A phenylalanine sits in a loop of our target, a bacterial DUF4440 domain-containing protein, beside a helix bearing both greasy and charged side chains. Together they form the site for a 64-residue minibinder.

Here is the target: MTKAQWAAGMKDPTNVAAQSKDMADDYTEFNAQFATRLDGKEMNSRLAEASAKDASRGIAAEMTNPKVQVYNGDVAILTYNYVGMTRDKDGKTEPNRAKSTRVYVKKGDKWMLVHANFAADPLPKD

And here is the starting binder: SYEGKSKEELIELALNHDKLSGKEFYNLAKYLNYRYGLEALKAFLKFDKGQITEEEFKKIVEKQ

Predicted complex (target, then binder):
């Protein structure tokens, strides 16, 4: 699972099948919108599908400061600072930021996404 | 917005989840999770998929 696969998902947010193609059945996720861990590919795919139908249109997205750590040849941790911008139906733009972690396990010739944490990354105000 | 709704009102919305827009569905899932925890979120998504009955869903959320 690479920058290209991530970028493809951002270009077509309604294509949940493409985004979940390399997601493990037991995938887990933390994100800033939900109070508890989201368990399983089905739960996360259903929520992604719902979000994609009515999401504000993304007008910019960038994976910044990326780092990949590989262990035992078959476990990879991708960390990066997500920086983006969305525009709502009224034309109002808002920044969209996250401290992102993705964990992959190699299965055959394919890296499967097994965990992600999309932690809140608020801009400092005080 | 679900901020001012009671548990009973949120359950009623969940029972009619097929009438919700994608945004409404996502926000309801978020509010059930925020207010009532993981088991309420799991129950809502199982109910959405037809894996538990209306009675089972209500019972789980009411316990939270």
């Amino acid at each position: 699972m690479t920058k290209a696969q991530w970028a493809a998902g951002m270009k077509d947010p309604t294509n949940v099948a493409a985004q979940s193609k390399d997601m493990a059945d037991d995938y887990t996720e933390f994100n800033a919108q939900f109070a508890t861990r989201l368990d399983g590919k089905e739960m996360n795919s259903r929520l992604a599908e719902a979000s994609a139908k009515d999401a504000s249109r993304g007008i910019a997205a960038e994976m910044t400061n990326p780092k990949v750590q590989v262990y035992n040849g078959d476990v990879a941790i991708l960390t990066y600072n997500y920086v983006g911008m969305t525009r709502d139906k009224d034309g109002k733009t808002e920044p969209n930021r996250a401290k992102s972690t993705r964990v992959y396990v190699k299965k055959g010739d394919k890296w499967m996404l097994v965990h992600a944490n999309f932690a809140a990354d608020p801009l400092p105000k005080d | 917005s679900y901020e001012g709704k009671s548990k009973e009102e949120l359950i009623e919305l969940a029972l009619n989840h097929d009438k919700l827009s994608g945004k409404e569905f996502y926000n309801l899932a978020k509010y059930l999770n925020y207010r009532y925890g993981l088991e309420a979120l799991k129950a809502f998504l199982k109910f959405d998929k037809g894996q538990i009955t209306e009675e089972e869903f209500k019972k789980i959320v009411e316990k939270q």

Every structure and outcome you will meet is computed, not measured. The binder's second helix lies against target F34, L47 and A50, and its third meets target E42, M43 and R46. Mutations are always in the binder, and each candidate comes from the best design so far, the template, which changes only when beaten.

We begin with K to R at positions 23 and 30, and L to K at position 41. The lysines touch target D54, Q33 and F34, the leucine target F34 and M43. Predicted binding appears badly compromised, with no reliable pose. A charge among those greasy residues is a plausible cause, though not isolated.

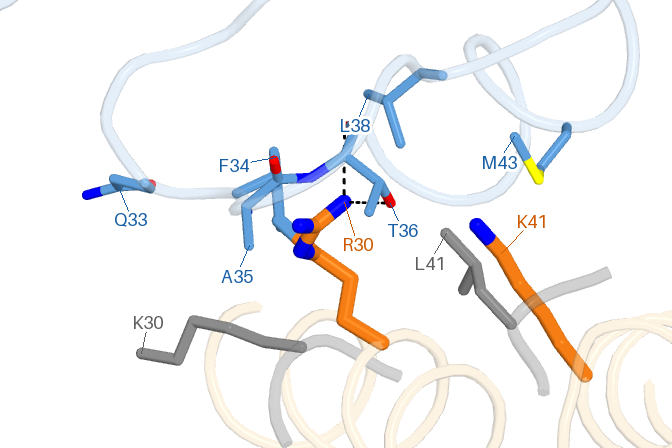
K to R at position 30 and L to K at position 41, old side chains gray and new orange, with target residues including F34 and M43 in blue. Only one of the repeated predictions is pictured each time, with dashes for its possible hydrogen bonds; the text counts only contacts that most of the models share.

Next come K to V at position 23, N to R at position 33 and K to M at position 49. The lysines meet target D54 and E42, while the asparagine hydrogen-bonds to target A35 and T36. Computed binding is judged worse. No dependable pose emerges, but losing those polar contacts may contribute.

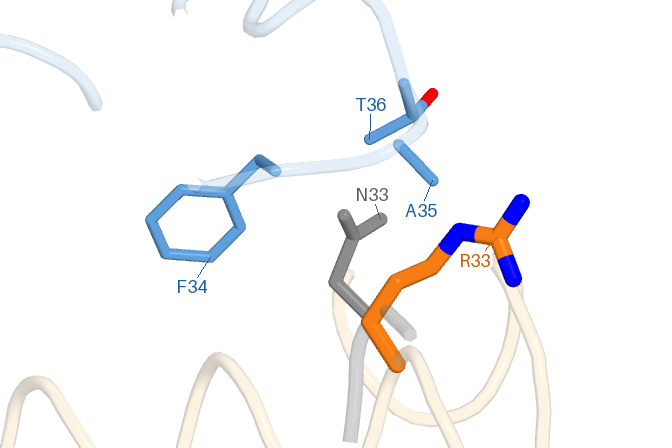
N to R at position 33, beside target F34, A35 and T36.

Now take Y to H at position 26 and D to I at position 48. The tyrosine rests on target Q33, F34, L47 and S51, and the aspartate pairs with target R46. Versus the template, this is predicted to be much the weaker binder. Its placement is uncertain, and either the smaller ring or the missing charge could be responsible.

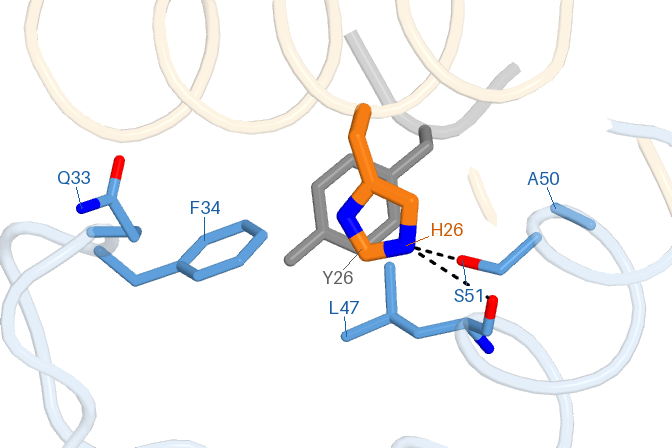
Y to H at position 26, among target Q33, F34, L47 and S51.

A to V at position 29 enlarges a residue touching target F34. That leaves modelled binding on par with the template. Valine also reaches target L47, but binder L41 loses target F34, so gains and losses perhaps cancel.

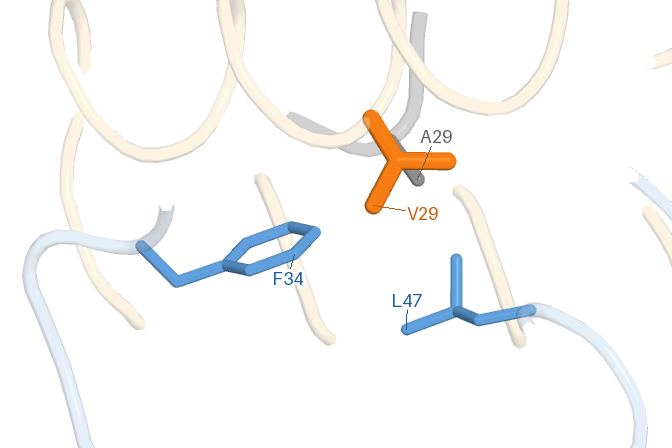
A to V at position 29, with target F34 and L47.

Consider F to Q at position 25 with K to N at position 30. The ring covers target R46 and A50, the lysine target Q33 and F34. Predicted affinity is greatly diminished, and no convincing pose forms. Glutamine may replace that nonpolar cover poorly, although we cannot separate the mutations.

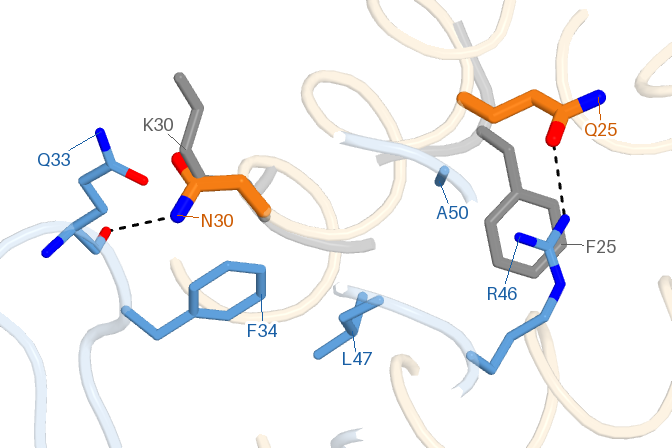
F to Q at position 25 and K to N at position 30, with target Q33, F34, R46 and A50.

L to V at position 45 shortens a side chain lying on target M43 and L47. This candidate outperforms the template in predicted binding and replaces it. Valine touches target M43 and R46, and binder K42 gains a salt bridge to target D39, while binder K49 loses its bridge to target E42. Perhaps the smaller residue lets the helix settle differently.

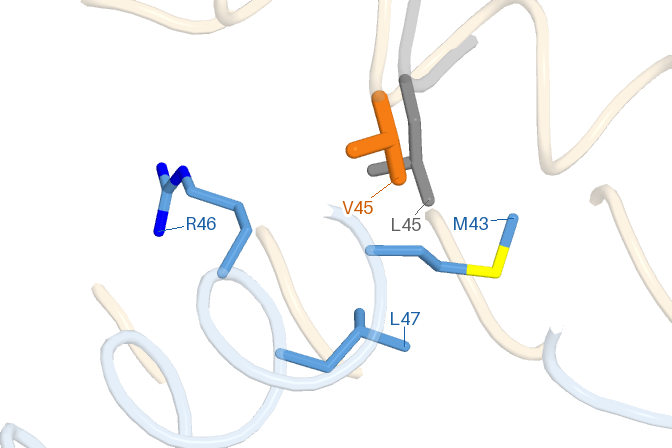
L to V at position 45, with target M43, R46 and L47.

Then we have F to L at position 25, over target R46 and A50, and N to H at position 33, against target F34 through T36. Modelled binding appears to suffer severely. Leucine loses target A50, and histidine still hydrogen-bonds to target T36 but not to the loop's backbone. Either loss could matter.

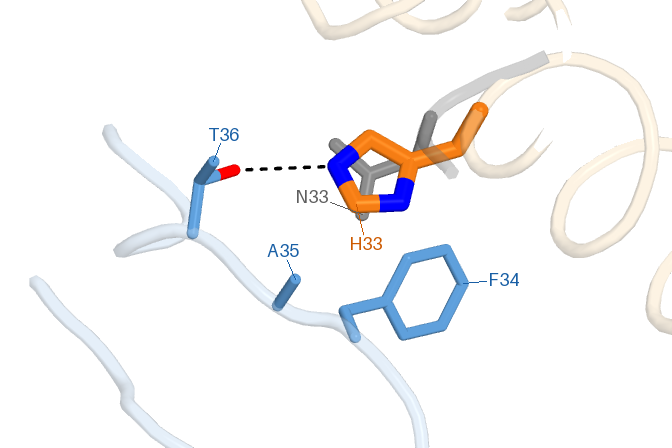
N to H at position 33, beside target F34, A35 and T36.

What about L to Y at position 41, which contacts target F34 and M43? Computed binding is judged far worse, with no trustworthy pose. This mutation stands alone, suggesting that a bulky ring with a polar tip does not fit here.

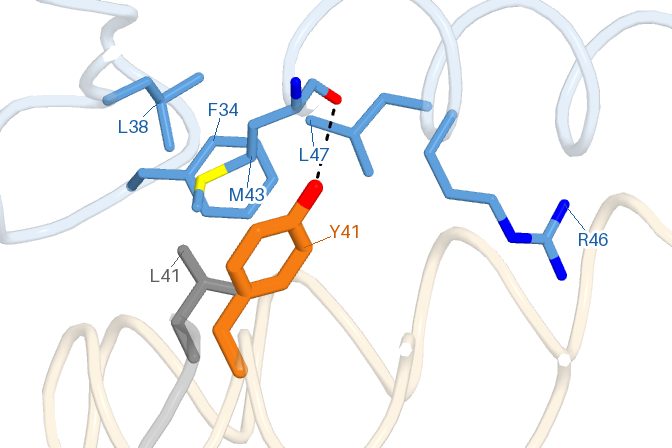
L to Y at position 41, with target F34, L38 and M43.

G to V at position 22 adds a side chain where the binder just grazes target A50 and K53. We expect a far weaker binder, and the pose is unresolved. Valine may crowd the target or strain a backbone suited to glycine.

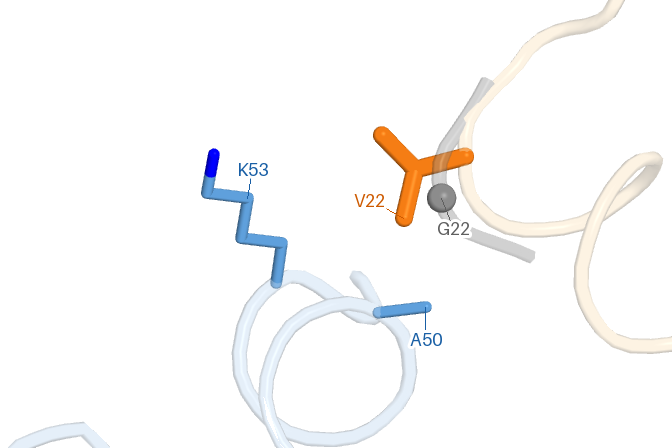
G to V at position 22, near target A50 and K53.

Now combine K to R at position 30, E to K at position 39 and Q to K at position 51. The lysine contacts target Q33 and F34, the glutamate has no lasting partner, and the glutamine hydrogen-bonds to target E42. Predicted binding is superior, so all three enter the template. Arginine keeps the same neighbours, position 39 stays unengaged, and binder K51 forms a salt bridge with target E42. That pairing is an appealing explanation, but the credit belongs to the set.

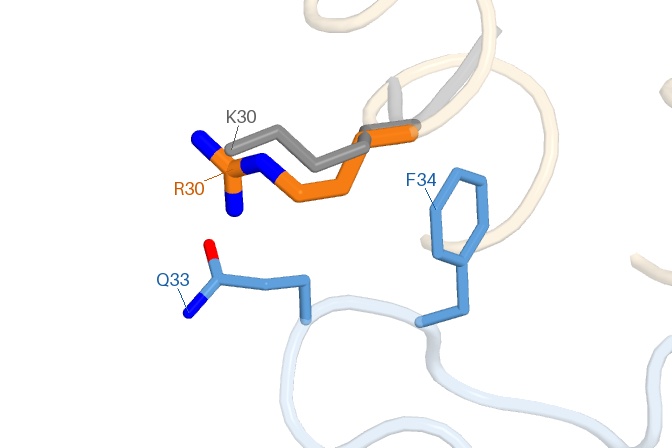
K to R at position 30, with target Q33 and F34.

K to R at position 42 alters a residue leaning on target M43. Computed affinity is retained, and the template stays. Arginine keeps that contact and adds a salt bridge to target D39, perhaps worth little in competition with water.

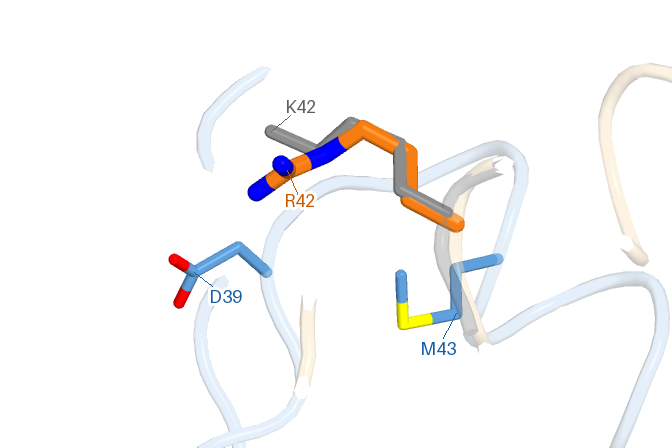
K to R at position 42, with target D39 and M43.

K to M at position 5 changes a loop residue with no steady hold on the target. The candidate roughly matches the template's predicted binding, presumably because methionine stays out of contact too.

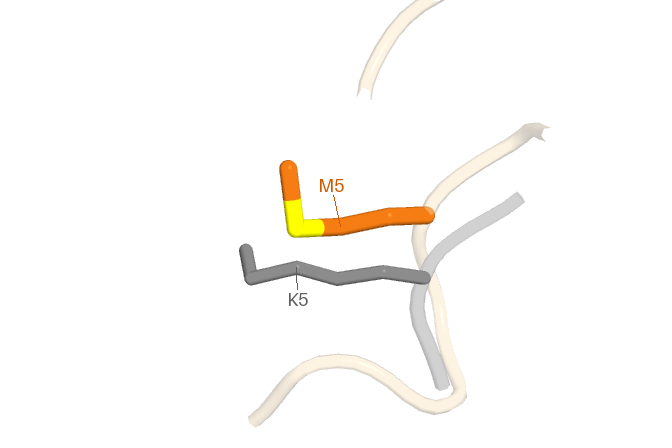
K to M at position 5, with no target residue close enough to draw.

L to I at position 13 falls in the first helix, also off the interface. In the model it appears neutral. Isoleucine finds no partner, and binder A29 settles onto target F34 without evident benefit.

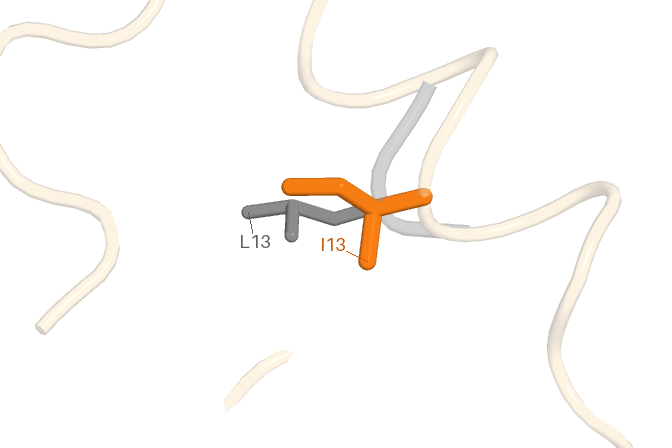
L to I at position 13, with no target residue nearby.

Suppose we make F to Y at position 25, Y to W at position 26 and A to L at position 29. Between them, the originals face target F34, R46, L47, A50 and S51. Computed binding is judged much worse. Tryptophan gains hydrogen bonds to target S51 and the L47 backbone, yet position 25 loses target R46, and binder L38 and K42 leave target M43. The combined bulk may pry the interface apart.

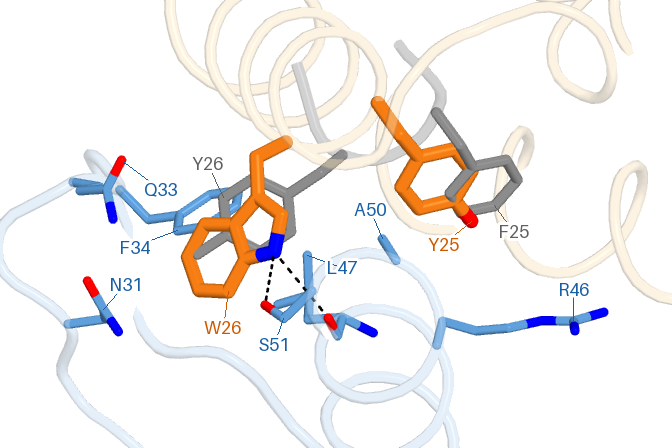
F to Y at position 25 and Y to W at position 26, with target F34, R46, L47, A50 and S51.

Another candidate joins Y to W at position 26, L to M at position 41 and D to A at position 48. Tyrosine touches target F34, L47 and S51, leucine touches target F34 and M43, and aspartate pairs with target R46. It is predicted to bind far more weakly. Tryptophan and methionine both add contacts, but alanine scarcely reaches target R46. The lost salt bridge may be to blame, or the new side chains may fit awkwardly.

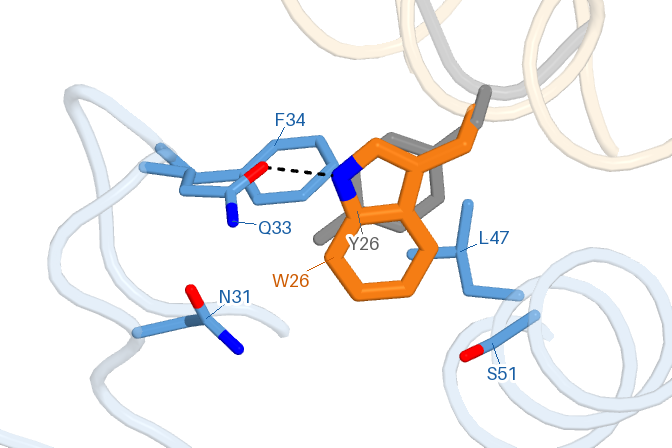
Y to W at position 26, among target Q33, F34, L47 and S51.

Now pair H to V at position 17, a loop residue without a steady target contact, with K to R at position 42, on target M43. Modelled binding is superior, and both mutations carry forward. Arginine again bridges to target D39, and binder Y26 regains target Q33, while valine stays off the target. Since arginine alone is neutral, valine seems to contribute, alone or in combination, though the contacts do not explain how.

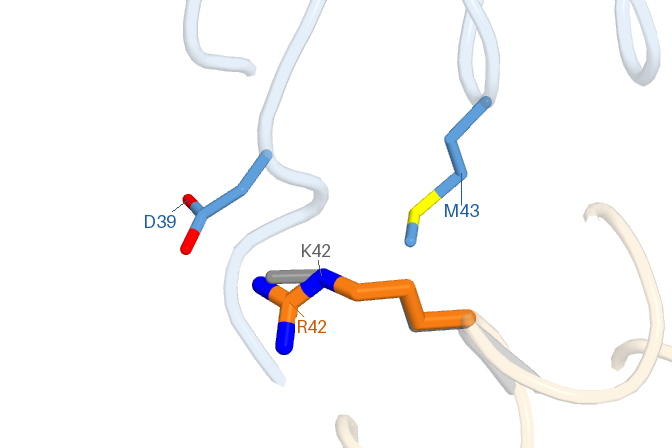
K to R at position 42, beside target D39 and M43.

Take R to L at position 30, on target Q33 and F34, with L to V at position 41, on target F34 and M43. Predicted affinity is diminished. The new leucine keeps arginine's neighbours, but valine loses target F34, and binder R42 loses its bridge to target D39. Valine may be too short, though either mutation could contribute.

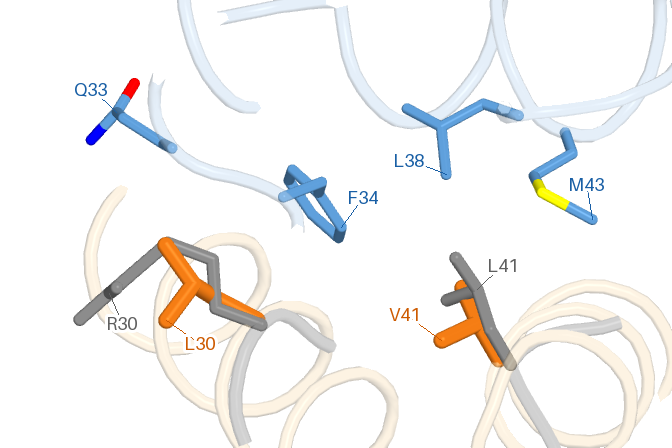
R to L at position 30 and L to V at position 41, with target Q33, F34 and M43.

Our best design therefore carries V17, R30, K39, R42, V45 and K51. Its interface is confidently modelled, and it is predicted to bind far better than the starting binder.

Here is its sequence: SYEGKSKEELIELALNVDKLSGKEFYNLARYLNYRYGLKALRAFVKFDKGKITEEEFKKIVEKQ

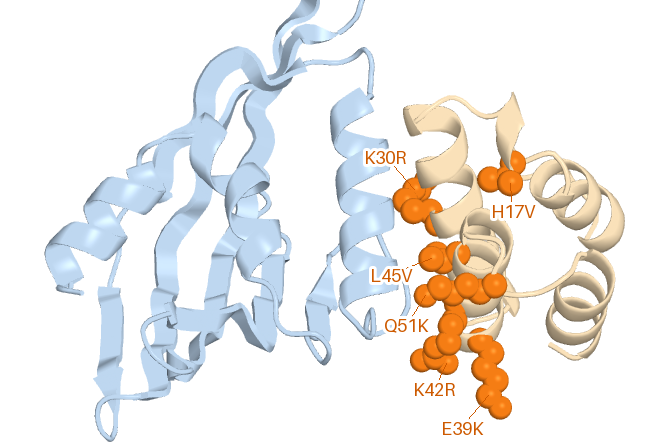
The whole final complex, target pale blue and binder pale orange, with side chains that differ from the start as orange spheres.

So what does this target want? The predictions favor a closely fitted nonpolar centre: binder F25 over target R46 and A50, Y26 against target F34 and L47, L41 spanning target F34 and M43, and a compact valine at position 45. They favor keeping asparagine at position 33, whose amide can hydrogen-bond to the target's loop backbone. Around the edge, the preferred design offers complementary charges, with binder R42, D48 and K51 facing target D39, R46 and E42, although no bridge is shown to help by itself.

The clearest things to avoid are valine in place of binder G22 and tyrosine in place of binder L41. More tentatively, because those mutations come in groups, the predictions discourage enlarging positions 25, 26 and 29 together, charging or shortening position 41, and giving up binder F25, N33 or D48.